# Substitutions in a nanobody against a Bacillales N-acetyltransferase domain

The target was an N-acetyltransferase domain-containing protein from Bacillales, and the sequence used may represent just one domain of it.

Target sequence: MKDIDSKMIDQSIQHLLSYAMSSNAVIQEYDKYIYLSNRKLYAFLSENMTIGCIGIEIFETSNCIIKHLAVLPTQREMNVATKMIDFITEKHSLTQISAETDGEAVGFYEKYGFEITSLGEKYPGVERFLCIYKTISNS

Starting nanobody (VHH): EVQLVESGGGLVQPGGSLTLSCAASGFTFSIAVMAWYRQAPGKKRELVAYITDDGFAMYMKSVKGRFTISRDNAKNSVYLQMNSLRAEDTAVYYCAAAKIKREKMYWGQGTLVTVSS

Predicted starting complex, target first:
Amino acid sequence: MKDIDSKMIDQSIQHLLSYAMSSNAVIQEYDKYIYLSNRKLYAFLSENMTIGCIGIEIFETSNCIIKHLAVLPTQREMNVATKMIDFITEKHSLTQISAETDGEAVGFYEKYGFEITSLGEKYPGVERFLCIYKTISNS
Amino acid sequence: EVQLVESGGGLVQPGGSLTLSCAASGFTFSIAVMAWYRQAPGKKRELVAYITDDGFAMYMKSVKGRFTISRDNAKNSVYLQMNSLRAEDTAVYYCAAAKIKREKMYWGQGTLVTVSS
């Protein structure tokens, strides 16, 4: 896992973030990770290939919100996303992790061990979920 | 319905070259991320290279500078040009595809590359 702190966005990170948000928003959201002290962006590399990234917002010292979680489409195995969440949990000594997601991604969070709460359906077929994970095993 | 068919494998001497091809059908190729994987006997399958829908490519460290992944959206095909082949490149090579939206991955049957003197 690599801490991403470059003022110029790498093309690999730009592609990964575009999988987790509107392409129009990528540069603006990337700048938040560079310039806001409570925002961190990490990359997962395998054999010099960037295959995943995780962007978080830390609050109250040990709580975080996963803002963006992206894995290269040809690497959509739970292991990469799982490894990224494990990494941030240990690195920041997190006691609680939250995320808001859709019906396509909620299954991953549930299998990881997040408690799932529906936030309702704002439009037909558009349901949002709040996912909360409380850690027990930390240092 | 989705099919990925690899071709171009064979026996080659160390230092030689091969071009692998993968013909795709049954999905919208132009919006897919394409990849080449390989699996040597007794080893886990590993990602060799990938190419995004707009042509951005990345390579594993041991093949960078020797292998080139490319795509031809008009022919629904992805290629792996392999140069300066080494014995450790011996493996079954698999074509893989995934759309940018969350859908399952698709795999070809594989093509064998043997690098031996």
């Amino acid at each position: 896992m690599k801490d991403i702190d470059s003022k110029m966005i790498d093309q690999s990170i730009q592609h990964l973030l575009s999988y987790a948000m509107s392409s129009n928003a990528v540069i603006q959201e990337y700048d938040k990770y560079i310039y806001l002290s409570n925002r961190k962006l990490y990359a997962f590399l395998s054999e010099n290939m960037t295959i995943g990234c995780i962007g978080i917002e830390i609050f109250e010292t040990s709580n975080c919100i996963i803002k963006h979680l992206a894995v290269l489409p040809t690497q959509r195995e739970m292991n990469v996303a799982t490894k990224m969440i494990d990494f941030i949990t240990e690195k920041h000594s997190l006691t609680q992790i939250s995320a808001e997601t859709d019906g396509e991604a909620v299954g991953f969070y549930e299998k990881y061990g997040f408690e799932i709460t529906s936030l309702g359906e704002k439009y037909p077929g558009v349901e949002r979920f709040l996912c909360i994970y409380k850690t027990i095993s930390n240092s | 319905e989705v099919q990925l068919v690899e071709s171009g494998g064979g026996l080659v001497q160390p230092g030689g070259s091969l071009t692998l091809s993968c013909a795709a059908s049954g999905f919208t190729f132009s919006i897919a991320v394409m990849a080449w994987y390989r699996q040597a006997p007794g080893k886990k399958r590993e990602l060799v290279a990938y190419i995004t829908d707009d042509g951005f490519a990345m390579y594993m460290k041991s093949v960078k500078g020797r292998f080139t992944i490319s795509r031809d959206n008009a022919k629904n095909s992805v290629y792996l040009q392999m140069n300066s082949l080494r014995a450790e490149d011996t493996a079954v090579y698999y074509c893989a595809a995934a759309k940018i939206k969350r859908e399952k991955m698709y795999w070809g049957q594989g093509t064998l590359v043997t690098v031996s003197s």

The site on the target included a loop from Leu72 to Met78, a strand carrying Met49 and Thr50, and the helical residues Gln11, Ser12, His15 and Tyr19. Numbering runs sequentially along each chain and does not follow an antibody scheme.

All structures and effects described here were computed, not measured. Each variant was built on, and compared with, the best design so far, called the template.

## Alanine 35 to valine, alanine 97 to isoleucine

Changing alanine 35 to valine and alanine 97 to isoleucine greatly reduced predicted binding. Ala35 had rested against target Thr74, which Ala97 only grazed. The variant had no reliable bound pose, perhaps because the branched side chains lacked room.

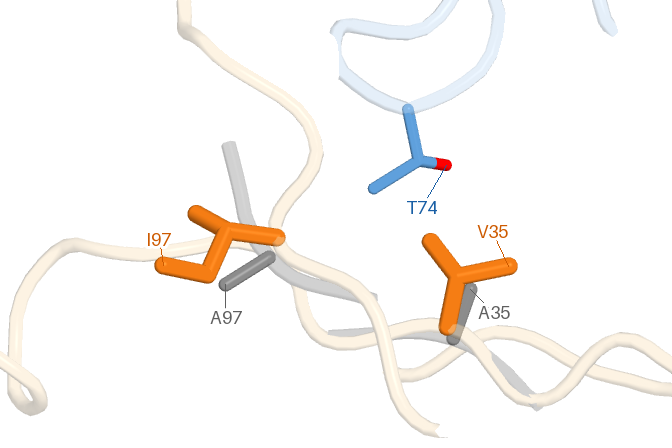
Alanine 35 to valine and alanine 97 to isoleucine, overlaid on the template's pose, with old side chains gray, new ones orange and target Thr74 blue. Only one of the repeated predictions is pictured each time, with dashes for its possible hydrogen bonds; the discussion ignores those that don't recur across predictions.

## Tyrosine 50 to glutamine, arginine 102 to histidine

Predicted binding was sharply reduced by tyrosine 50 to glutamine with arginine 102 to histidine. Tyr50 had lain against target Met49 and Leu72 and hydrogen-bonded to the Thr50 backbone, while Arg102 met target Glu104. No dependable complex emerged. Losing the aromatic ring may have mattered, but neither substitution was tested alone.

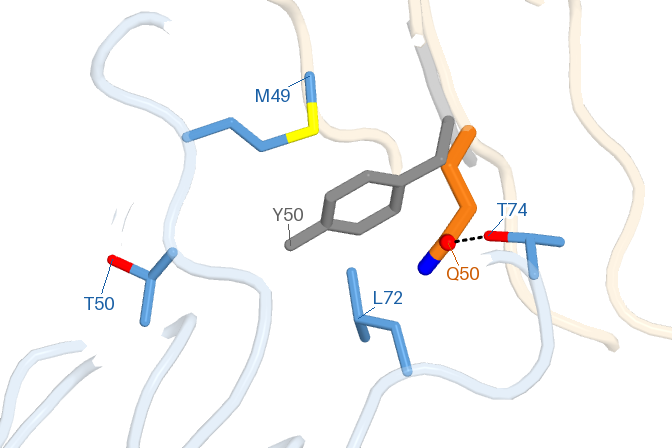
Tyrosine 50 to glutamine beside target Met49, Thr50, Leu72 and Thr74.

## Phenylalanine 56 to glutamate, methionine 105 to threonine

Phenylalanine 56 to glutamate, paired with methionine 105 to threonine, strongly reduced predicted binding. Phe56 had covered target Gln11, Ser12 and His15, and Met105 had touched target Thr74. Both replacements offered less nonpolar surface, which could explain the variant's uncertain placement.

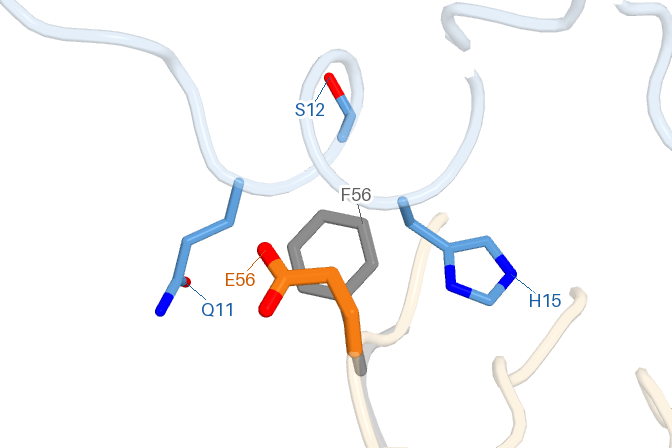
Phenylalanine 56 to glutamate near target Gln11, Ser12 and His15.

## Alanine 35 to leucine

On its own, alanine 35 to leucine reduced predicted binding severely. Alanine's methyl group had fitted against target Thr74, whereas leucine gave no trustworthy pose. Together with the valine variant, this suggested a space too tight for larger side chains.

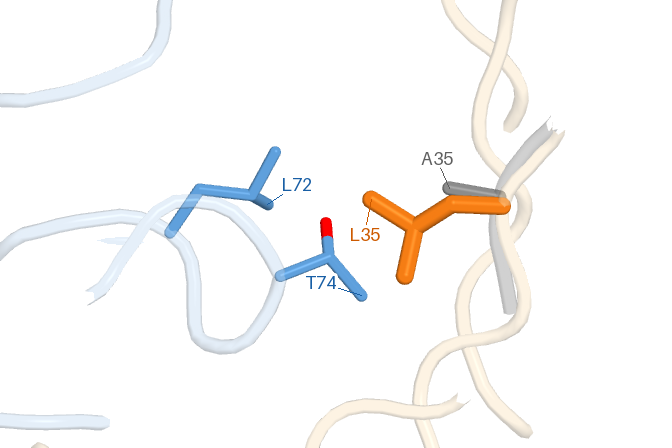
Alanine 35 to leucine, overlaid on the template's pose, with target Leu72 and Thr74.

## Lysine 99 to tyrosine, isoleucine 100 to leucine

With lysine 99 to tyrosine and isoleucine 100 to leucine, predicted binding was much reduced. Both original CDR3 residues had hydrogen-bonded to target Arg76 through their backbones, and Ile100 had leaned on target Tyr19. The new pose was too uncertain to reveal a cause.

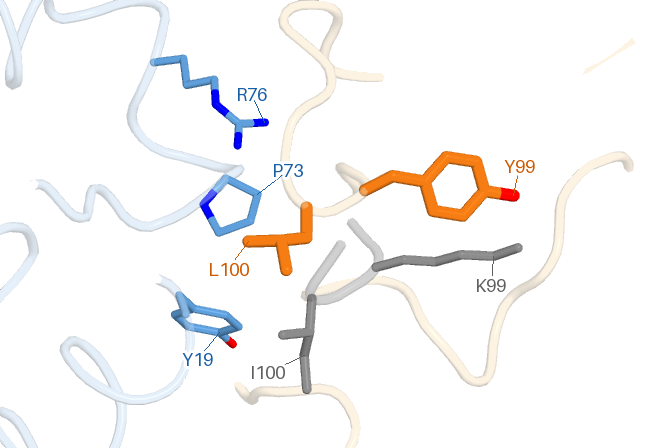
Lysine 99 to tyrosine and isoleucine 100 to leucine near target Tyr19, Pro73 and Arg76.

## Phenylalanine 56 to leucine, isoleucine 100 to proline

Combining phenylalanine 56 to leucine with isoleucine 100 to proline reduced predicted binding and left the pose in doubt. Leucine removed the ring lying against target Gln11, Ser12 and His15. Proline restricts the backbone and may have disturbed the hydrogen bond to target Arg76.

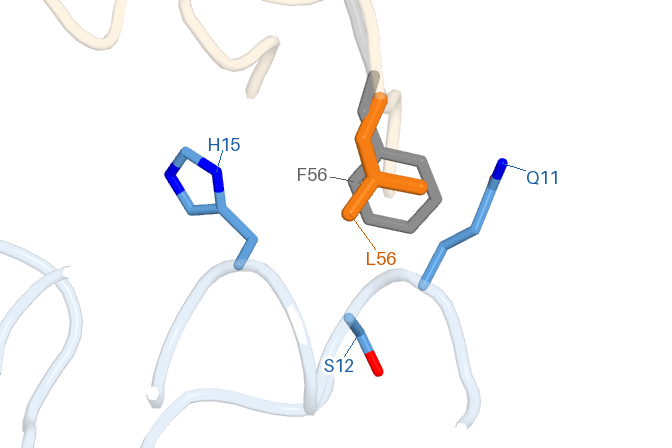
Phenylalanine 56 to leucine beside target Gln11, Ser12 and His15.

## Valine 33 to methionine, isoleucine 100 to asparagine

Predicted binding was reduced by valine 33 to methionine plus isoleucine 100 to asparagine. Val33 had nestled against target Leu72, Pro73 and Thr74, and Ile100 against target Tyr19. Extra length at the first spot or polarity at the second might have been responsible, but there was no reliable complex to inspect.

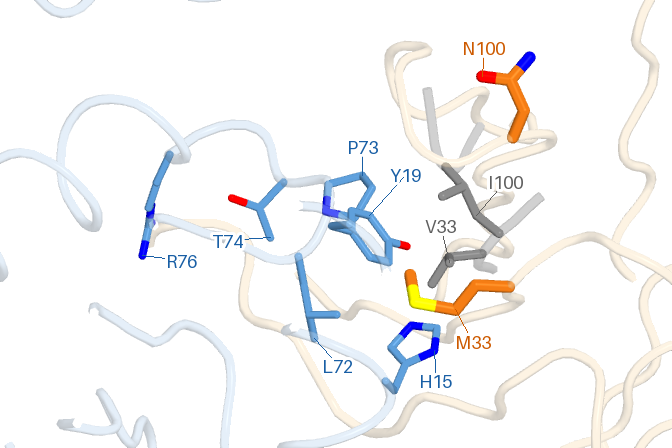
Valine 33 to methionine and isoleucine 100 to asparagine, with target residues including Tyr19, Leu72, Pro73 and Thr74.

## Tyrosine 50 to methionine, phenylalanine 56 to proline

Tyrosine 50 to methionine and phenylalanine 56 to proline together reduced predicted binding heavily. CDR2 lost one ring over target Met49 and Leu72 and another over Gln11, Ser12 and His15. The nanobody could not be placed with confidence, plausibly for want of those broad surfaces.

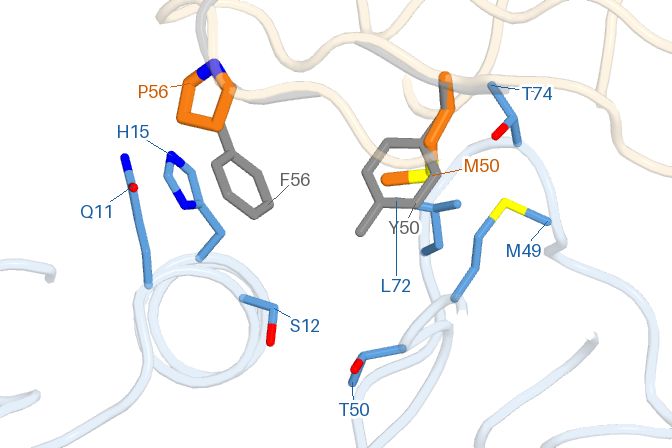
Tyrosine 50 to methionine and phenylalanine 56 to proline, overlaid on the template's pose, with target residues including His15, Met49 and Leu72.

## Lysine 99 to threonine, glutamate 103 to arginine

Lysine 99 to threonine with glutamate 103 to arginine improved predicted binding, and this variant replaced the starting design as the template. Thr99 kept the backbone hydrogen bond to target Arg76. Glu103 had only brushed that arginine, and Arg103 brought a like charge near it, which is normally unfavorable. The contacts did not explain the gain.

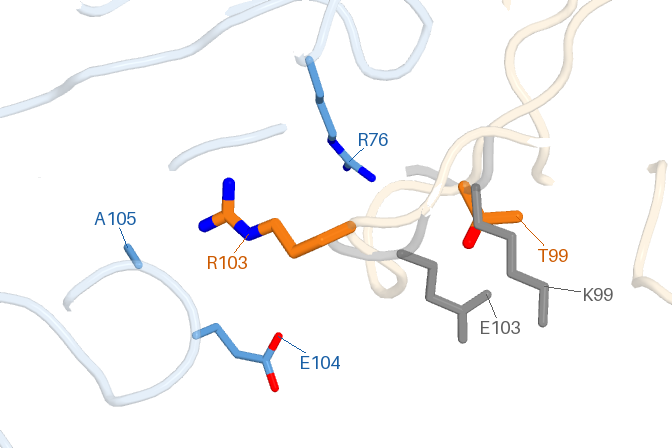
Lysine 99 to threonine and glutamate 103 to arginine near target Arg76, Glu104 and Ala105.

## Methionine 34 to leucine, aspartate 54 to glycine

After methionine 34 to leucine and aspartate 54 to glycine, predicted binding was greatly reduced, with no convincing pose. Met34 had hardly reached target Thr74, but Asp54 had both pressed against and hydrogen-bonded to target His15. Removing the aspartate side chain therefore seemed the likelier cause.

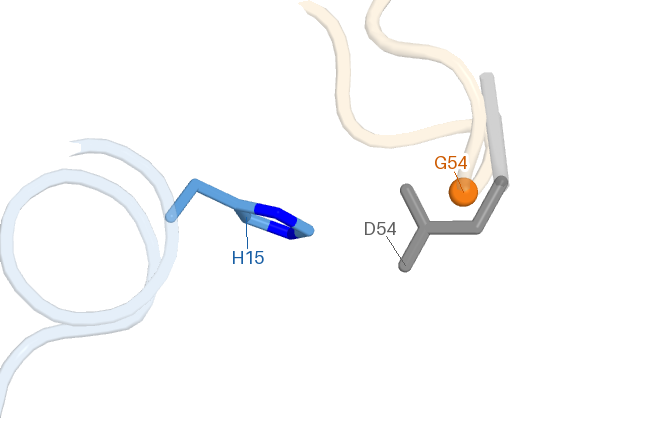
Aspartate 54 to glycine beside target His15.

## Alanine 96 to isoleucine, isoleucine 100 to alanine

Predicted binding was improved by alanine 96 to isoleucine with isoleucine 100 to alanine, and both were carried forward. Ile96 packed against target Thr74, which alanine had scarcely reached. Ala100 retained the contact with target Tyr19 and the backbone hydrogen bond to Arg76. The pair may have moved bulk to where it was more useful.

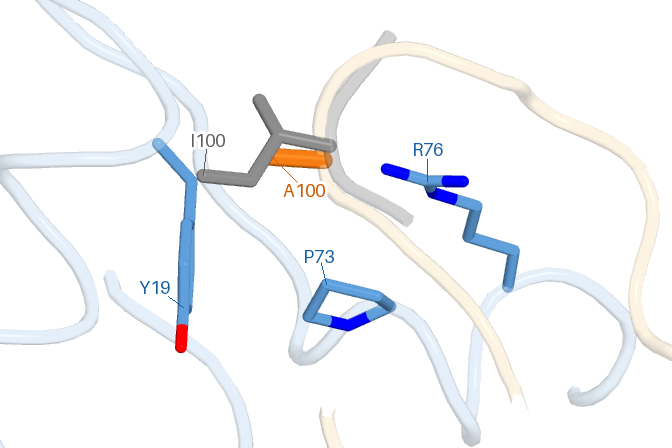
Isoleucine 100 to alanine with target Tyr19, Pro73 and Arg76.

## Alanine 98 to leucine

The single substitution of alanine 98 to leucine sharply reduced predicted binding. Ala98 had sat against target Pro73 and Thr74, and the variant lacked a credible pose. As at binder position 35, leucine probably crowded the target loop.

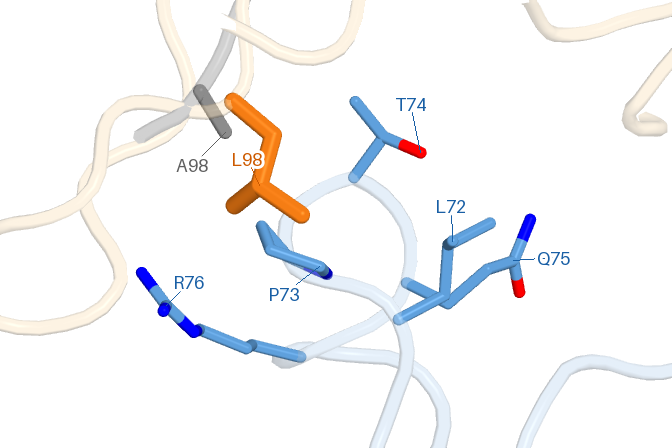
Alanine 98 to leucine, overlaid on the template's pose, with target Leu72 through Arg76.

## Methionine 58 to glutamate

Changing methionine 58 to glutamate improved predicted binding and gave a new template. Met58 had touched target Met49 and Thr50. Glu58 stayed against Met49 and hydrogen-bonded to the Thr50 backbone, while binder Tyr50 lost its own bond to that backbone. Glutamate may have suited this strand by combining a short nonpolar stem with a hydrogen-bonding tip.

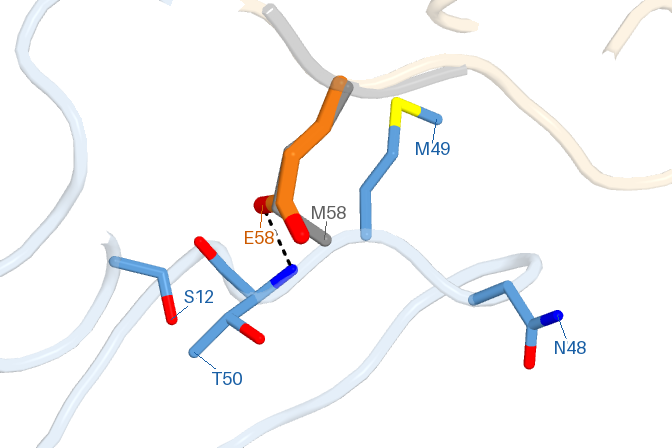
Methionine 58 to glutamate near target Ser12, Asn48, Met49 and Thr50.

## Tyrosine 50 to tryptophan, methionine 105 to glutamine

Tyrosine 50 to tryptophan plus methionine 105 to glutamine left predicted binding much reduced. Trp50 reached target Leu72 but no longer Met49. In the template, Met105 had stretched along target Thr74, Gln75, Arg76 and Glu77, whereas Gln105 packed only against Thr74 and hydrogen-bonded to the Pro73 and Thr74 backbones. Binder Asp54 also stopped packing against target His15. The new bonds apparently did not make up for the lost packing.

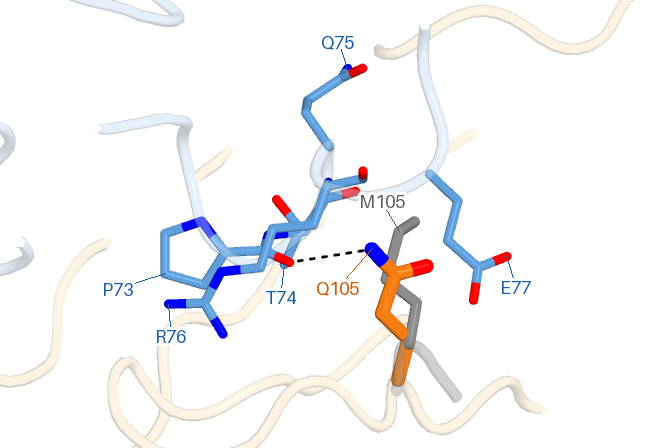
Methionine 105 to glutamine alongside target Pro73 through Glu77.

## Glutamate 58 to isoleucine

Predicted binding was strongly reduced by glutamate 58 to isoleucine, and the pose became unreliable. Isoleucine's side chain could not replace the hydrogen bond to the target Thr50 backbone. Its branched shape may also have fitted target Met49 less well than flexible glutamate or methionine.

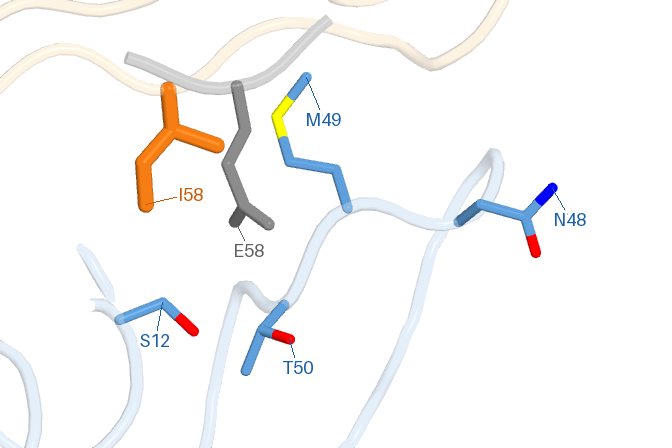
Glutamate 58 to isoleucine near target Ser12, Asn48, Met49 and Thr50.

## Aspartate 54 to threonine, arginine 103 to aspartate

Aspartate 54 to threonine with arginine 103 to aspartate greatly reduced predicted binding. Asp54 had held target His15, but Thr54 made no consistent contact, and binder Phe56 lost His15 as well. Asp103 gained a backbone hydrogen bond to target Arg76, which Arg103 had only skimmed. The losses pointed toward position 54.

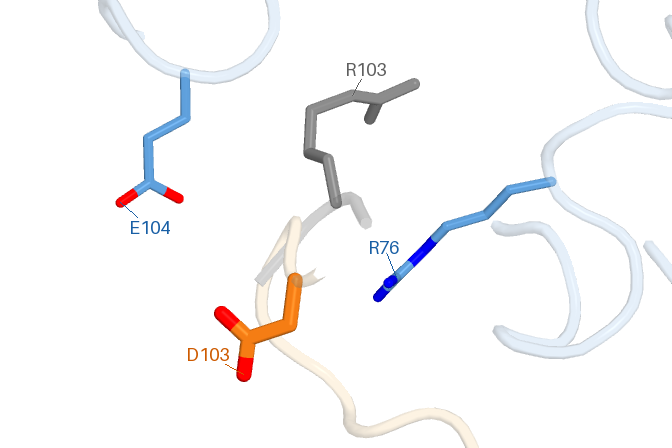
Arginine 103 to aspartate with target Arg76 and Glu104.

## Arginine 103 to aspartate, methionine 105 to valine

Pairing arginine 103 to aspartate with methionine 105 to valine improved predicted binding, and both entered the template. Like the arginine before it, Asp103 made only glancing contact with target Arg76. Val105 kept methionine's contacts with target Thr74 and Arg76 but not Gln75 or Glu77.

Elsewhere, binder Val33 gained packing against target Leu72, and binder Tyr37 gained packing against target Gln75 while losing its hydrogen bond to the Thr74 backbone. The interface may have settled differently around this loop. Because Asp103 was tolerated here, Thr54 was the more likely problem in the preceding variant.

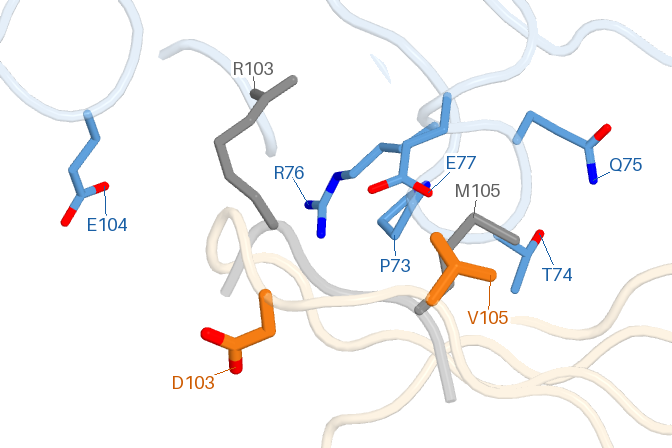
Arginine 103 to aspartate and methionine 105 to valine with target Pro73 through Glu77 and Glu104.

## The resulting design

That last template was the best overall, with predicted binding greatly improved over the start. It carried Glu58, Ile96, Thr99, Ala100, Asp103 and Val105.

Final nanobody: EVQLVESGGGLVQPGGSLTLSCAASGFTFSIAVMAWYRQAPGKKRELVAYITDDGFAEYMKSVKGRFTISRDNAKNSVYLQMNSLRAEDTAVYYCIAATAKRDKVYWGQGTLVTVSS

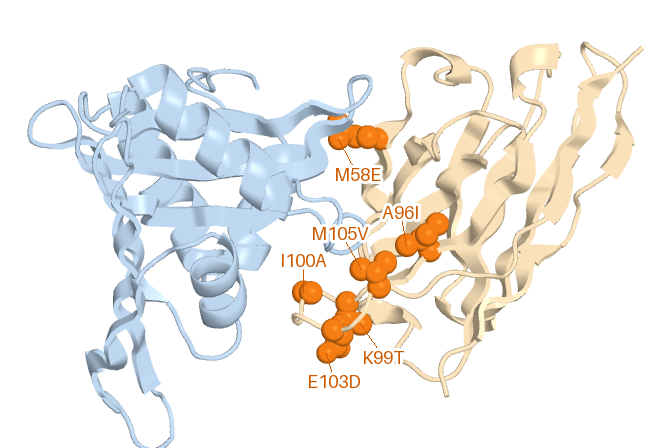
The final complex, with the target pale blue, the binder pale orange and side chains that differ from the start as orange spheres.

## What the predictions favored

The predictions favored a close nonpolar fit around target Thr74, supplied by binder Val33, Ala35, Ile96, Ala98 and Val105. Binder Tyr37 hydrogen-bonded to target Gln75, and CDR3 positions 99 to 101 held target Arg76 through their backbones, with alanine sufficient at 100. Position 103 showed no clear charge preference.

Along the target strand, the preferred binder residues were Tyr50 against Met49 and Glu58 bonded to the Thr50 backbone. At target His15, they were the hydrogen-bonding Asp54 and the aromatic Phe56.

The clearest things to avoid in the binder, each tested alone, were leucine in place of the small alanines at 35 and 98, and isoleucine at 58. Paired substitutions gave less direct evidence against replacing Tyr50, Asp54 or Phe56, or putting a polar side chain at 105.